A protein surface that mixes carboxylates, histidines and exposed hydrophobic side chains poses an awkward problem: a binder has to cover the greasy parts without burying a charge that has no partner. The surface here belonged to a putative ATP-dependent zinc protease domain-containing protein from Pseudomonadota, and the binder was a nanobody. All the structures were modelled, and every effect on binding is a computational judgement of the predicted interface, with nothing measured.

Target sequence: MLVVGWQERVDLPLLGLTNLKAKIDTGARTSALHATEIVTFERDGMPWVHFHTRFDDDARDTDVECPILERRDVKNTSGIPETRIVIRTKLRIASRLWRIDLSLTERSEMKFRMIVGRTALRRHSILVNPSKRNLTTPTSAGAPDRKRTAT

Starting nanobody: QVQLVESGGGLVQAGGSLRLSCAASGATFGLHRMTWFRQAPGKEREFVAAVFKDGSYTTYLPSVKGRFTISRDNAKNTVYLQMSSLKPEDTAVYYCGGLERPPDRENIVKRYWGQGTQVTVSS

This is the structural model for those sequences.
């Protein structure tokens, strides 16, 4: 049983994203990631997508190409229906790593580049504490120090 | 290392036209997609257009679709942006970008940037 807060630090390793601030949102069915430059193409007869996305600090970014799982109709933050490209990738929270479906949205959420939705949580023995945040972040995992302190 | 150099910017009246060029040089040739971006002062960089190496696919920012045309000459390692019906809102620094697939990464691609060329559209 893993208890998470309403906000956690997560990784999307296949997309090259680490320590990403994510909203844990049981009201959203499908997880979402803010992305730009969403371009579809064909590779080996299969549909593929390129997209660009950024870390929380905006100083770092990544460009990704991967297969399209499907196109899915969702509502944006303004409640307007739109069709989003959905990919399948891996999500890491704490020591757990599993496959999720992830929709790509060009509209930025105000505070979060990623939302972890209900379907990503259901089968993984995860409980959400709506009063807490960053429960899965180690207390000593502050800024990375490139200089080793051991002799 | 790949270098991208933009040219063709300048001052133009609203309704006018410009053609931007982006020449690629260096160790080359995984630039499977070339892009144009723009950035107005105080705003985030904005995608404008992209074209694949084989010319098979183009895409555009909705606000420029029908006014801008991206094209690519692989023999010259150059991508172009033909801009017509220019509006003051198109004023920005325009950047060329290129994407390369590193051989040891499955889903992550490497991006290169040019220095940019200024486009100013007066009313």
């Amino acid at each position: 049983m893993l208890v998470v807060g309403w906000q956690e630090r997560v990784d999307l390793p296949l997309l090259g994203l680490t320590n990403l601030k994510a909203k844990i949102d049981t009201g959203a069915r499908t997880s979402a990631l803010h992305a730009t430059e969403i371009v579809t193409f064909e590779r080996d007869g299969m549909p593929w997508v390129h997209f660009h996305t950024r870390f929380d600090d905006d100083a770092r970014d990544t460009d990704v190409e991967c297969p399209i799982l499907e196109r899915r109709d969702v509502k944006n933050t303004s409640g307007i229906p739109e069709t989003r490209i959905v990919i399948r990738t891996k999500l890491r929270i704490a020591s757990r790593l599993w496959r999720i479906d992830l929709s790509l949205t060009e509209r930025s959420e105000m505070k979060f580049r990623m939302i972890v939705g209900r379907t990503a949580l259901r089968r993984h023995s995860i409980l959400v504490n709506p009063s807490k945040r960053n429960l899965t972040t180690p207390t000593s995992a502050g800024a990375p120090d490139r200089k080793r302190t051991a002799t | 290392q790949v270098q991208l150099v933009e040219s063709g910017g300048g001052l133009v009246q609203a309704g006018g036209s410009l053609r931007l060029s982006c020449a690629a040089s260096g160790a080359t040739f995984g630039l499977h997609r070339m892009t144009w971006f723009r950035q107005a002062p105080g705003k985030e960089r904005e995608f404008v257009a992209a074209v694949f190496k084989d010319g098979s696919y183009t895409t555009y920012l909705p606000s420029v679709k029908g006014r801008f045309t991206i094209s690519r000459d692989n023999a010259k390692n150059t991508v172009y942006l033909q801009m017509s019906s220019l509006k003051p809102e198109d004023t920005a620094v325009y950047y060329c970008g290129g994407l390369e697939r590193p051989p040891d990464r499955e889903n992550i691609v490497k991006r290169y940037w040019g220095q940019g060329t200024q486009v100013t559209v007066s009313s």

Numbering runs sequentially along each chain, without an antibody scheme, and all mutations were in the binder. In the starting model, the binder's CDR3 paired backbone to backbone with the target strand carrying D63 and E65. CDR1 met the target's H50 and E65, and CDR2 lay against its V39 and F41.

Step 1 was R111→Y in CDR3, where the arginine formed salt bridges with the target's E37 and D63. The target was predicted to find this a far looser partner. No reliable bound arrangement emerged, plausibly because tyrosine cannot balance two carboxylates.

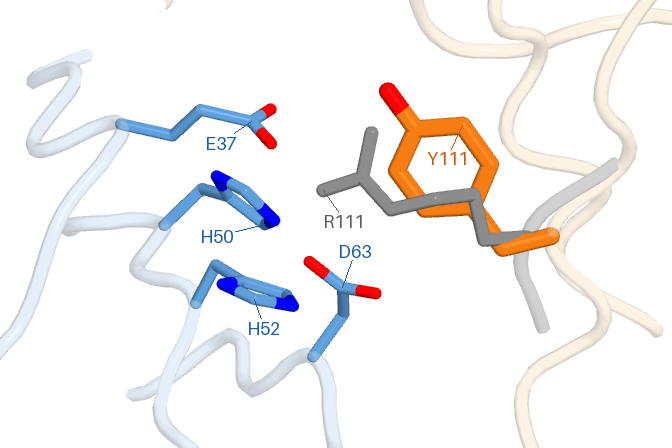
R111→Y overlaid on the earlier pose, with the old side chain gray, the new one orange and target residues E37, H50, H52 and D63 blue. Only one of the repeated predictions is pictured each time, with dashes for its possible hydrogen bonds; a bond that most other predictions lack is treated as absent in the text.

Step 2 combined L99→N, I108→S and R111→N in CDR3. The old residues touched the target's H50, L15 and E37/D63, respectively. Estimated affinity was much lower than that of the best design so far, still the starting one. The model could not place the variant with confidence; losing two hydrophobic contacts and a charge together may have been too much.

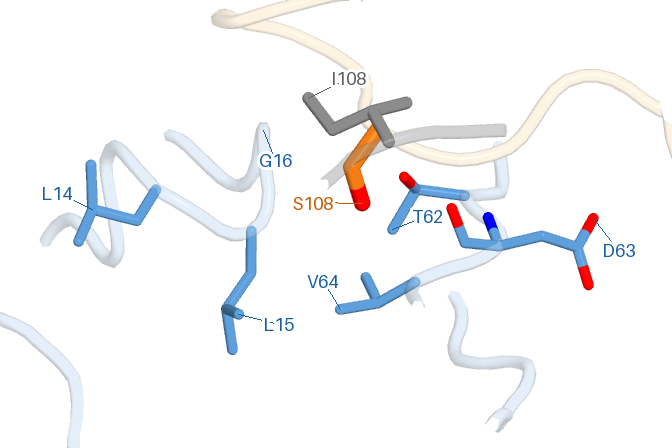
I108→S overlaid on the earlier pose, near target L14, L15 and V64.

Step 3 made R33→S in CDR1, F52→L in CDR2 and R101→Y in CDR3. Both arginines paired with the target's E65, R33 also hydrogen-bonded to its H50, and F52 rested on its V39 and F41. This binder badly underperformed the starting design in the prediction. Its docking was uncertain, perhaps because E65 had lost both counter-charges.

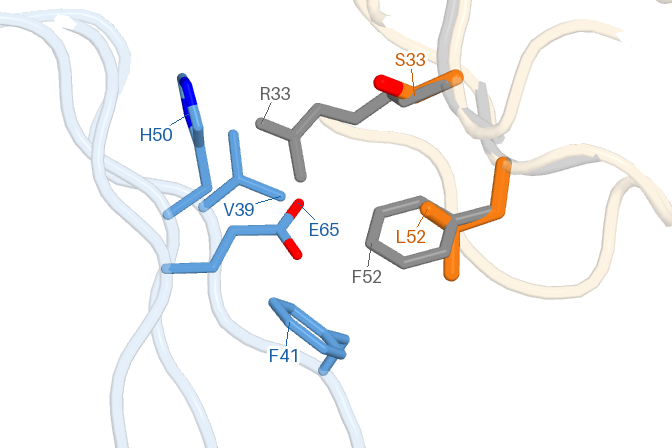
F52→L and R33→S overlaid on the earlier pose, with target V39, F41, H50 and E65.

Step 4 changed the same arginines, as R33→T and R101→K, and added Y57→H at a CDR2 residue that only grazed the target's T40. The computed outcome was strongly negative for binding, again without a dependable pose. Keeping a positive charge at 101 was not enough in this combination.

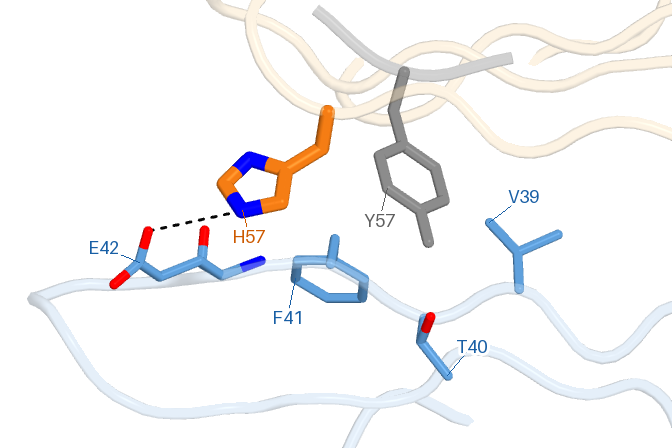
Y57→H beside target V39, T40, F41 and E42.

Step 5 was V109→R alone. This CDR3 valine made a backbone hydrogen bond with the target's D63 and lay against D63 and E65. The model expected a much looser partner and offered no convincing complex. An arginine beside two acids looks sensible, and the contacts did not explain the loss.

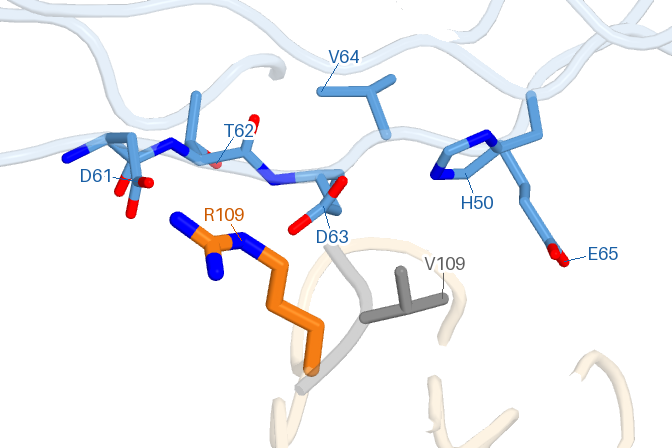
V109→R overlaid on the earlier pose, near target H50, D63 and E65.

Step 6 brought F52→S, Y57→R and E106→K. The binder's F52 covered the target's V39 and F41, while Y57 and the CDR3 residue E106 just brushed its T40 and E65. Predicted affinity fell far below that of the starting design, and no pose could be trusted. Serine may have left the hydrophobic patch bare, though the added charges could also have mattered.

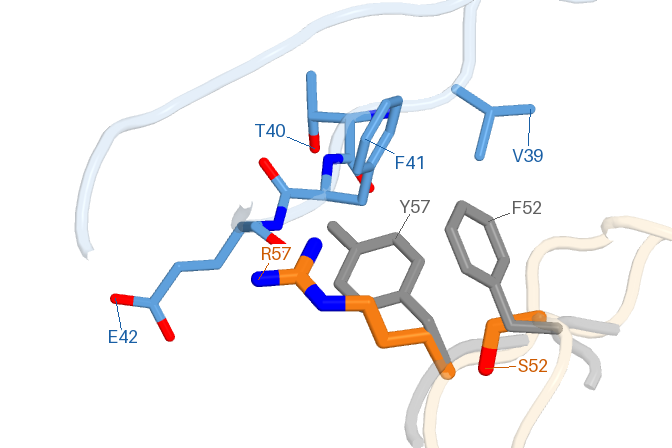
Y57→R and F52→S overlaid on the earlier pose, with target V39, T40, F41 and E42.

Step 7 isolated R33→S, replacing the arginine that reached the target's H50 and E65. The variant performed far worse in the calculation, with no settled binding mode. This mutation alone could therefore account for step 3, presumably because serine is too short to reach those partners.

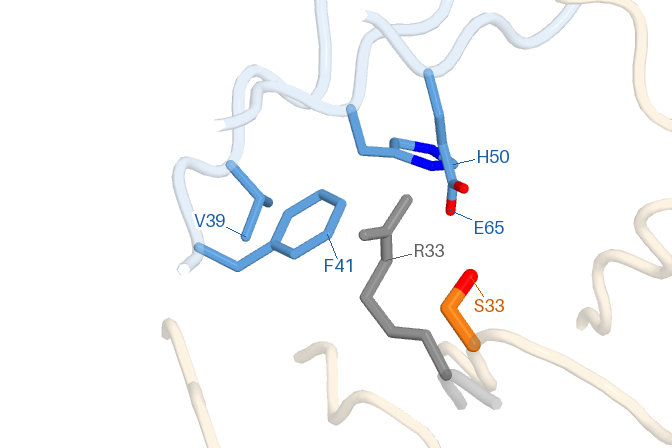
R33→S with target V39, F41, H50 and E65.

Step 8 introduced Y57→G, R105→G and K110→G. The tyrosine skimmed the target's T40, and the two CDR3 residues had no consistent target contact. The computed effect on binding was negative, and the placement was unreliable. Lost contacts explain little here, but three glycines may have made the loops too flexible.

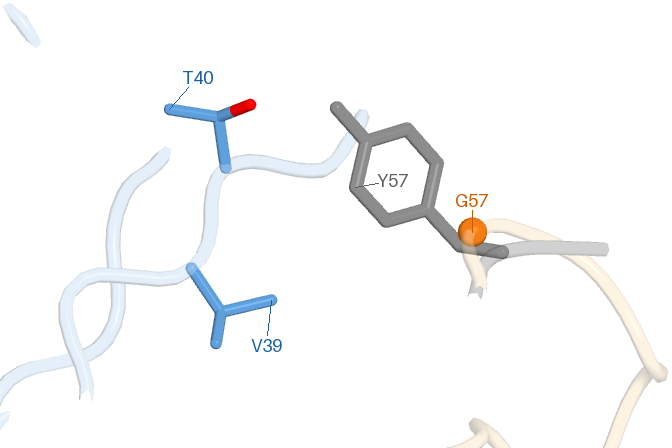
Y57→G overlaid on the earlier pose, near target V39 and T40.

Step 9 was N107→W in CDR3, where the asparagine hydrogen-bonded to the backbone of the target's E65. The target was predicted to find this a tighter partner, and it became the best design so far. The tryptophan kept the backbone-to-backbone bond and spread across the target's L14, L15, V64, E65, C66, P67 and T89. Its large ring probably buried a mostly nonpolar patch that asparagine had left open.

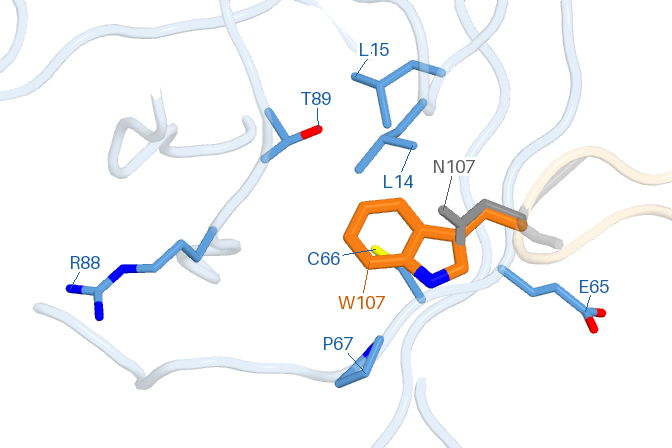
N107→W among target L14, L15, E65, C66, P67, R88 and T89.

Step 10 added Y57→N, I108→V and V109→R to the W107 design. There, Y57 lay on the target's F41 and E42 and hydrogen-bonded to the E42 backbone, I108 touched its L15 and G16, and V109 sat against its D63 and E65. Estimated affinity was higher, so all three mutations were carried forward.

The binder's N57 made only light contact, and V108 kept hold of the target's L15. R109 retained the backbone bond to the target's D63 and gained a salt bridge with its E65, despite the like-charged R43 nearby. Elsewhere, the binder's L99 lost the target's H50, and W107 lost its V64. No single mutation can take the credit, but V109→R had been costly in step 5, so its effect seemed to depend on the surrounding residues, possibly on W107 anchoring the loop.

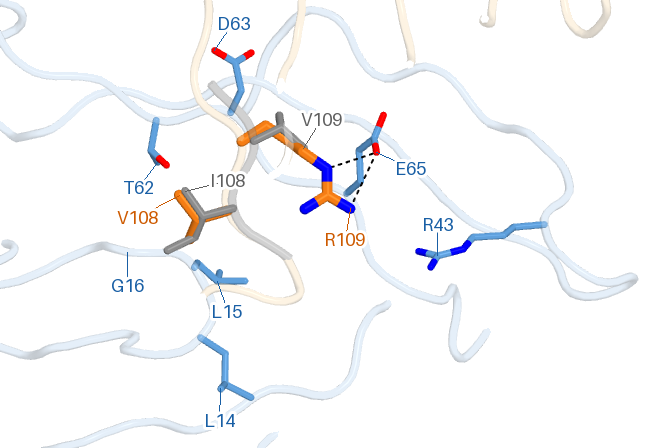
V109→R and I108→V with target L15, G16, R43, D63 and E65.

Step 11 tried F52→M, V108→G and R109→K, at residues touching the target's F41, L15 and D63/E65, respectively. This binder was predicted to fall far short of the best design so far. M52 still met the target's F41, but G108 hardly engaged anything. K109 kept the backbone bond to D63 and added one to the target's T62, yet lacked the E65 salt bridge. W107 also gained a backbone bond to the target's L14, suggesting a shifted loop whose new bonds did not repay the lost side-chain contacts.

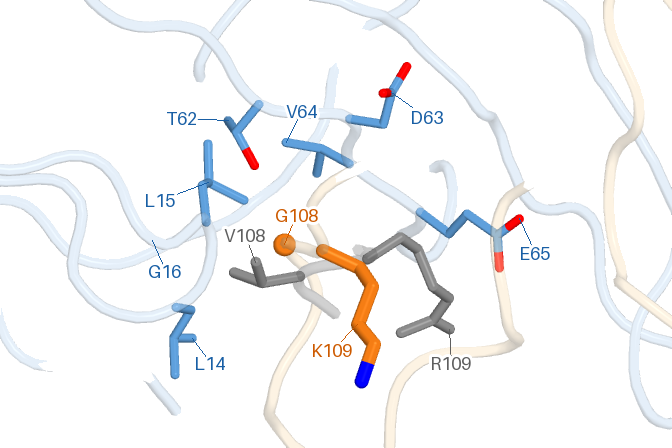
R109→K and V108→G with target L14, L15, T62, D63 and E65.

Step 12 made R33→L, E106→I and V108→L. In the parent, R33 rested on the target's H50, E106 grazed its E65 and V108 met its L15. The computed outcome was sharply unfavorable, with no credible pose. All three replacements were hydrophobic, so greasiness alone evidently did not suffice.

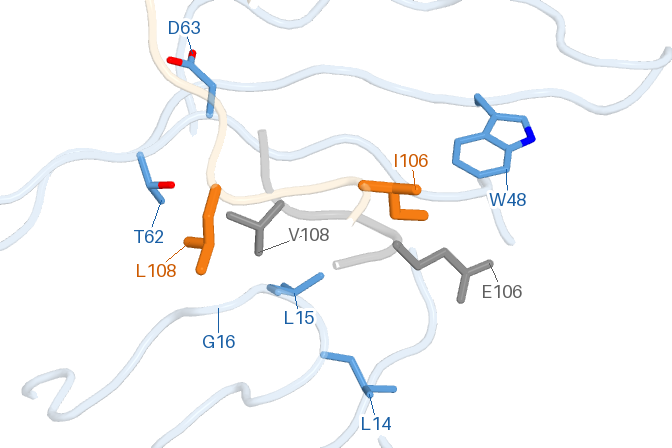
V108→L and E106→I near target L14, L15, W48, T62 and D63.

Step 13 was L99→A, at a leucine that now leaned on the target's D63. The prediction was for a far looser partner. Alanine made no lasting contact with the target, which suggests this position needed bulk to fill the interface.

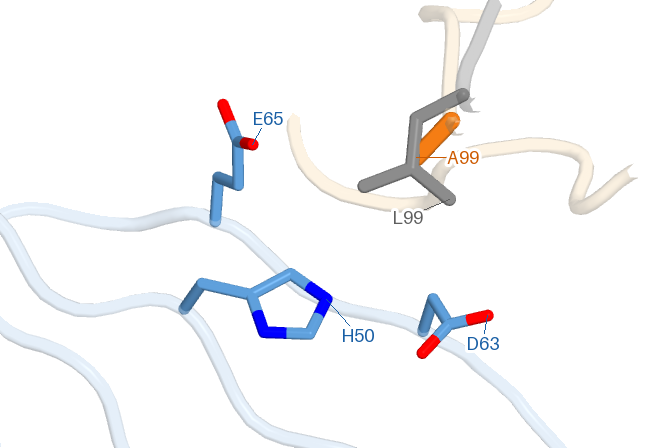
L99→A with target H50, D63 and E65.

Step 14 was V108→F, at the valine touching the target's L15. Estimated affinity was much lower than that of the best design so far. The ring only skimmed the target's L15, T62 and D63, and was probably the wrong size or shape to settle there.

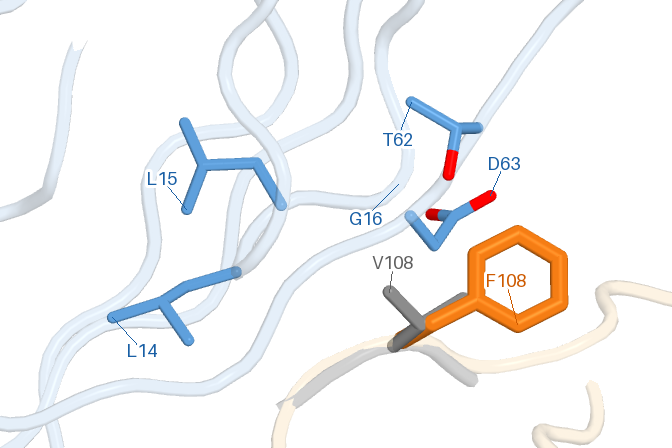
V108→F with target L14, L15, G16, T62 and D63.

Step 15 combined R33→A, L99→F and R109→V, whose old side chains contacted the target's H50, D63 and D63/E65, respectively. The variant underperformed the best design so far in the model. F99 reached both H50 and D63, while the binder's F52 picked up the target's V39 and R111 hydrogen-bonded to its H52. However, A33 had no stable contact and V109 could not form the E65 salt bridge, losses that may have outweighed the gains.

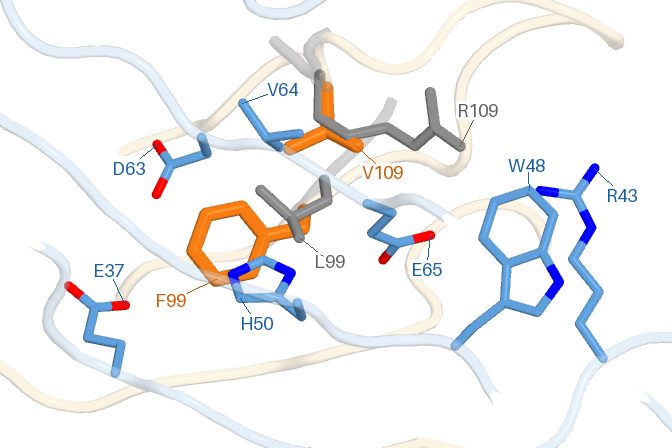
R109→V and L99→F with target E37, R43, H50, D63 and E65.

Step 16 made R33→M, F52→Q and L99→F in the step 10 design, where these residues touched the target's H50, F41 and D63, respectively. The computed outcome was strongly positive for binding, and the mutations were kept. M33 lay across the target's V39 and H50, Q52 stayed on its F41, and F99 covered its H50 and D63. The binder's R111 gained packing and a hydrogen bond with the target's H52, while the binder's H32 lost its hydrogen bond to E65.

A likely reading is that methionine and phenylalanine together enclosed H50, while R109 supplied the charge for E65. The mutations were not separated, though, and L99→F had also been part of the loss in step 15.

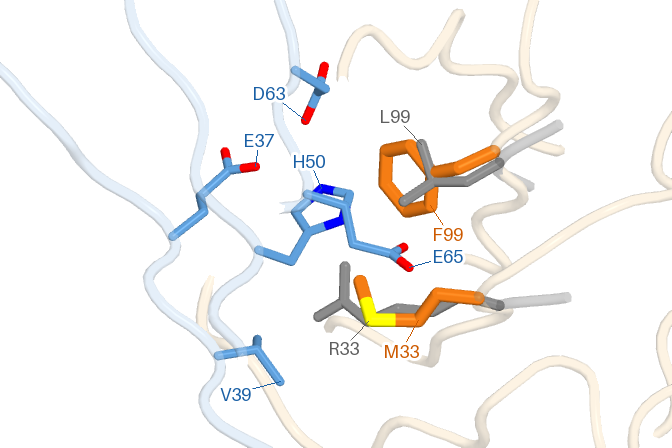
R33→M and L99→F with target E37, V39, H50, D63 and E65.

That design was the best overall, with a confidently modelled interface and predicted binding far better than at the start. It carried R33→M, F52→Q, Y57→N, L99→F, N107→W, I108→V and V109→R.

Final nanobody: QVQLVESGGGLVQAGGSLRLSCAASGATFGLHMMTWFRQAPGKEREFVAAVQKDGSNTTYLPSVKGRFTISRDNAKNTVYLQMSSLKPEDTAVYYCGGFERPPDREWVRKRYWGQGTQVTVSS

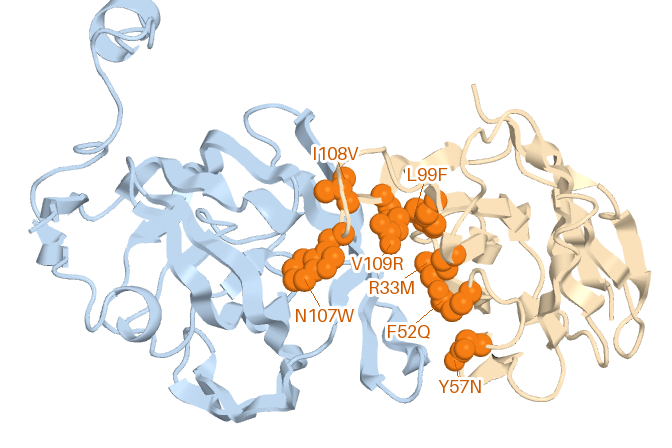
The whole final complex, with the target pale blue, the binder pale orange and the side chains that differ from the start as orange spheres.

For this target, the predictions favor a CDR3 that pairs with the backbone at D63 and E65 and sets a tryptophan at binder position 107 onto the patch around the target's L14, L15 and P67. They favor a compact, β-branched hydrophobe at 108 against the target's L15, arginine at 111 for its E37 and D63 and, once W107 is present, arginine at 109 for its E65. Around the target's H50, they favor a long, unbranched side chain at 33 and a bulky one at 99. The evidence for Q52 and N57, near the target's F41 and E42, is weaker because neither was tested alone. The changes to avoid are short side chains at 33 or 99, phenylalanine at 108 and loss of the charge at 111, and probably also glycine substitutions in the loops.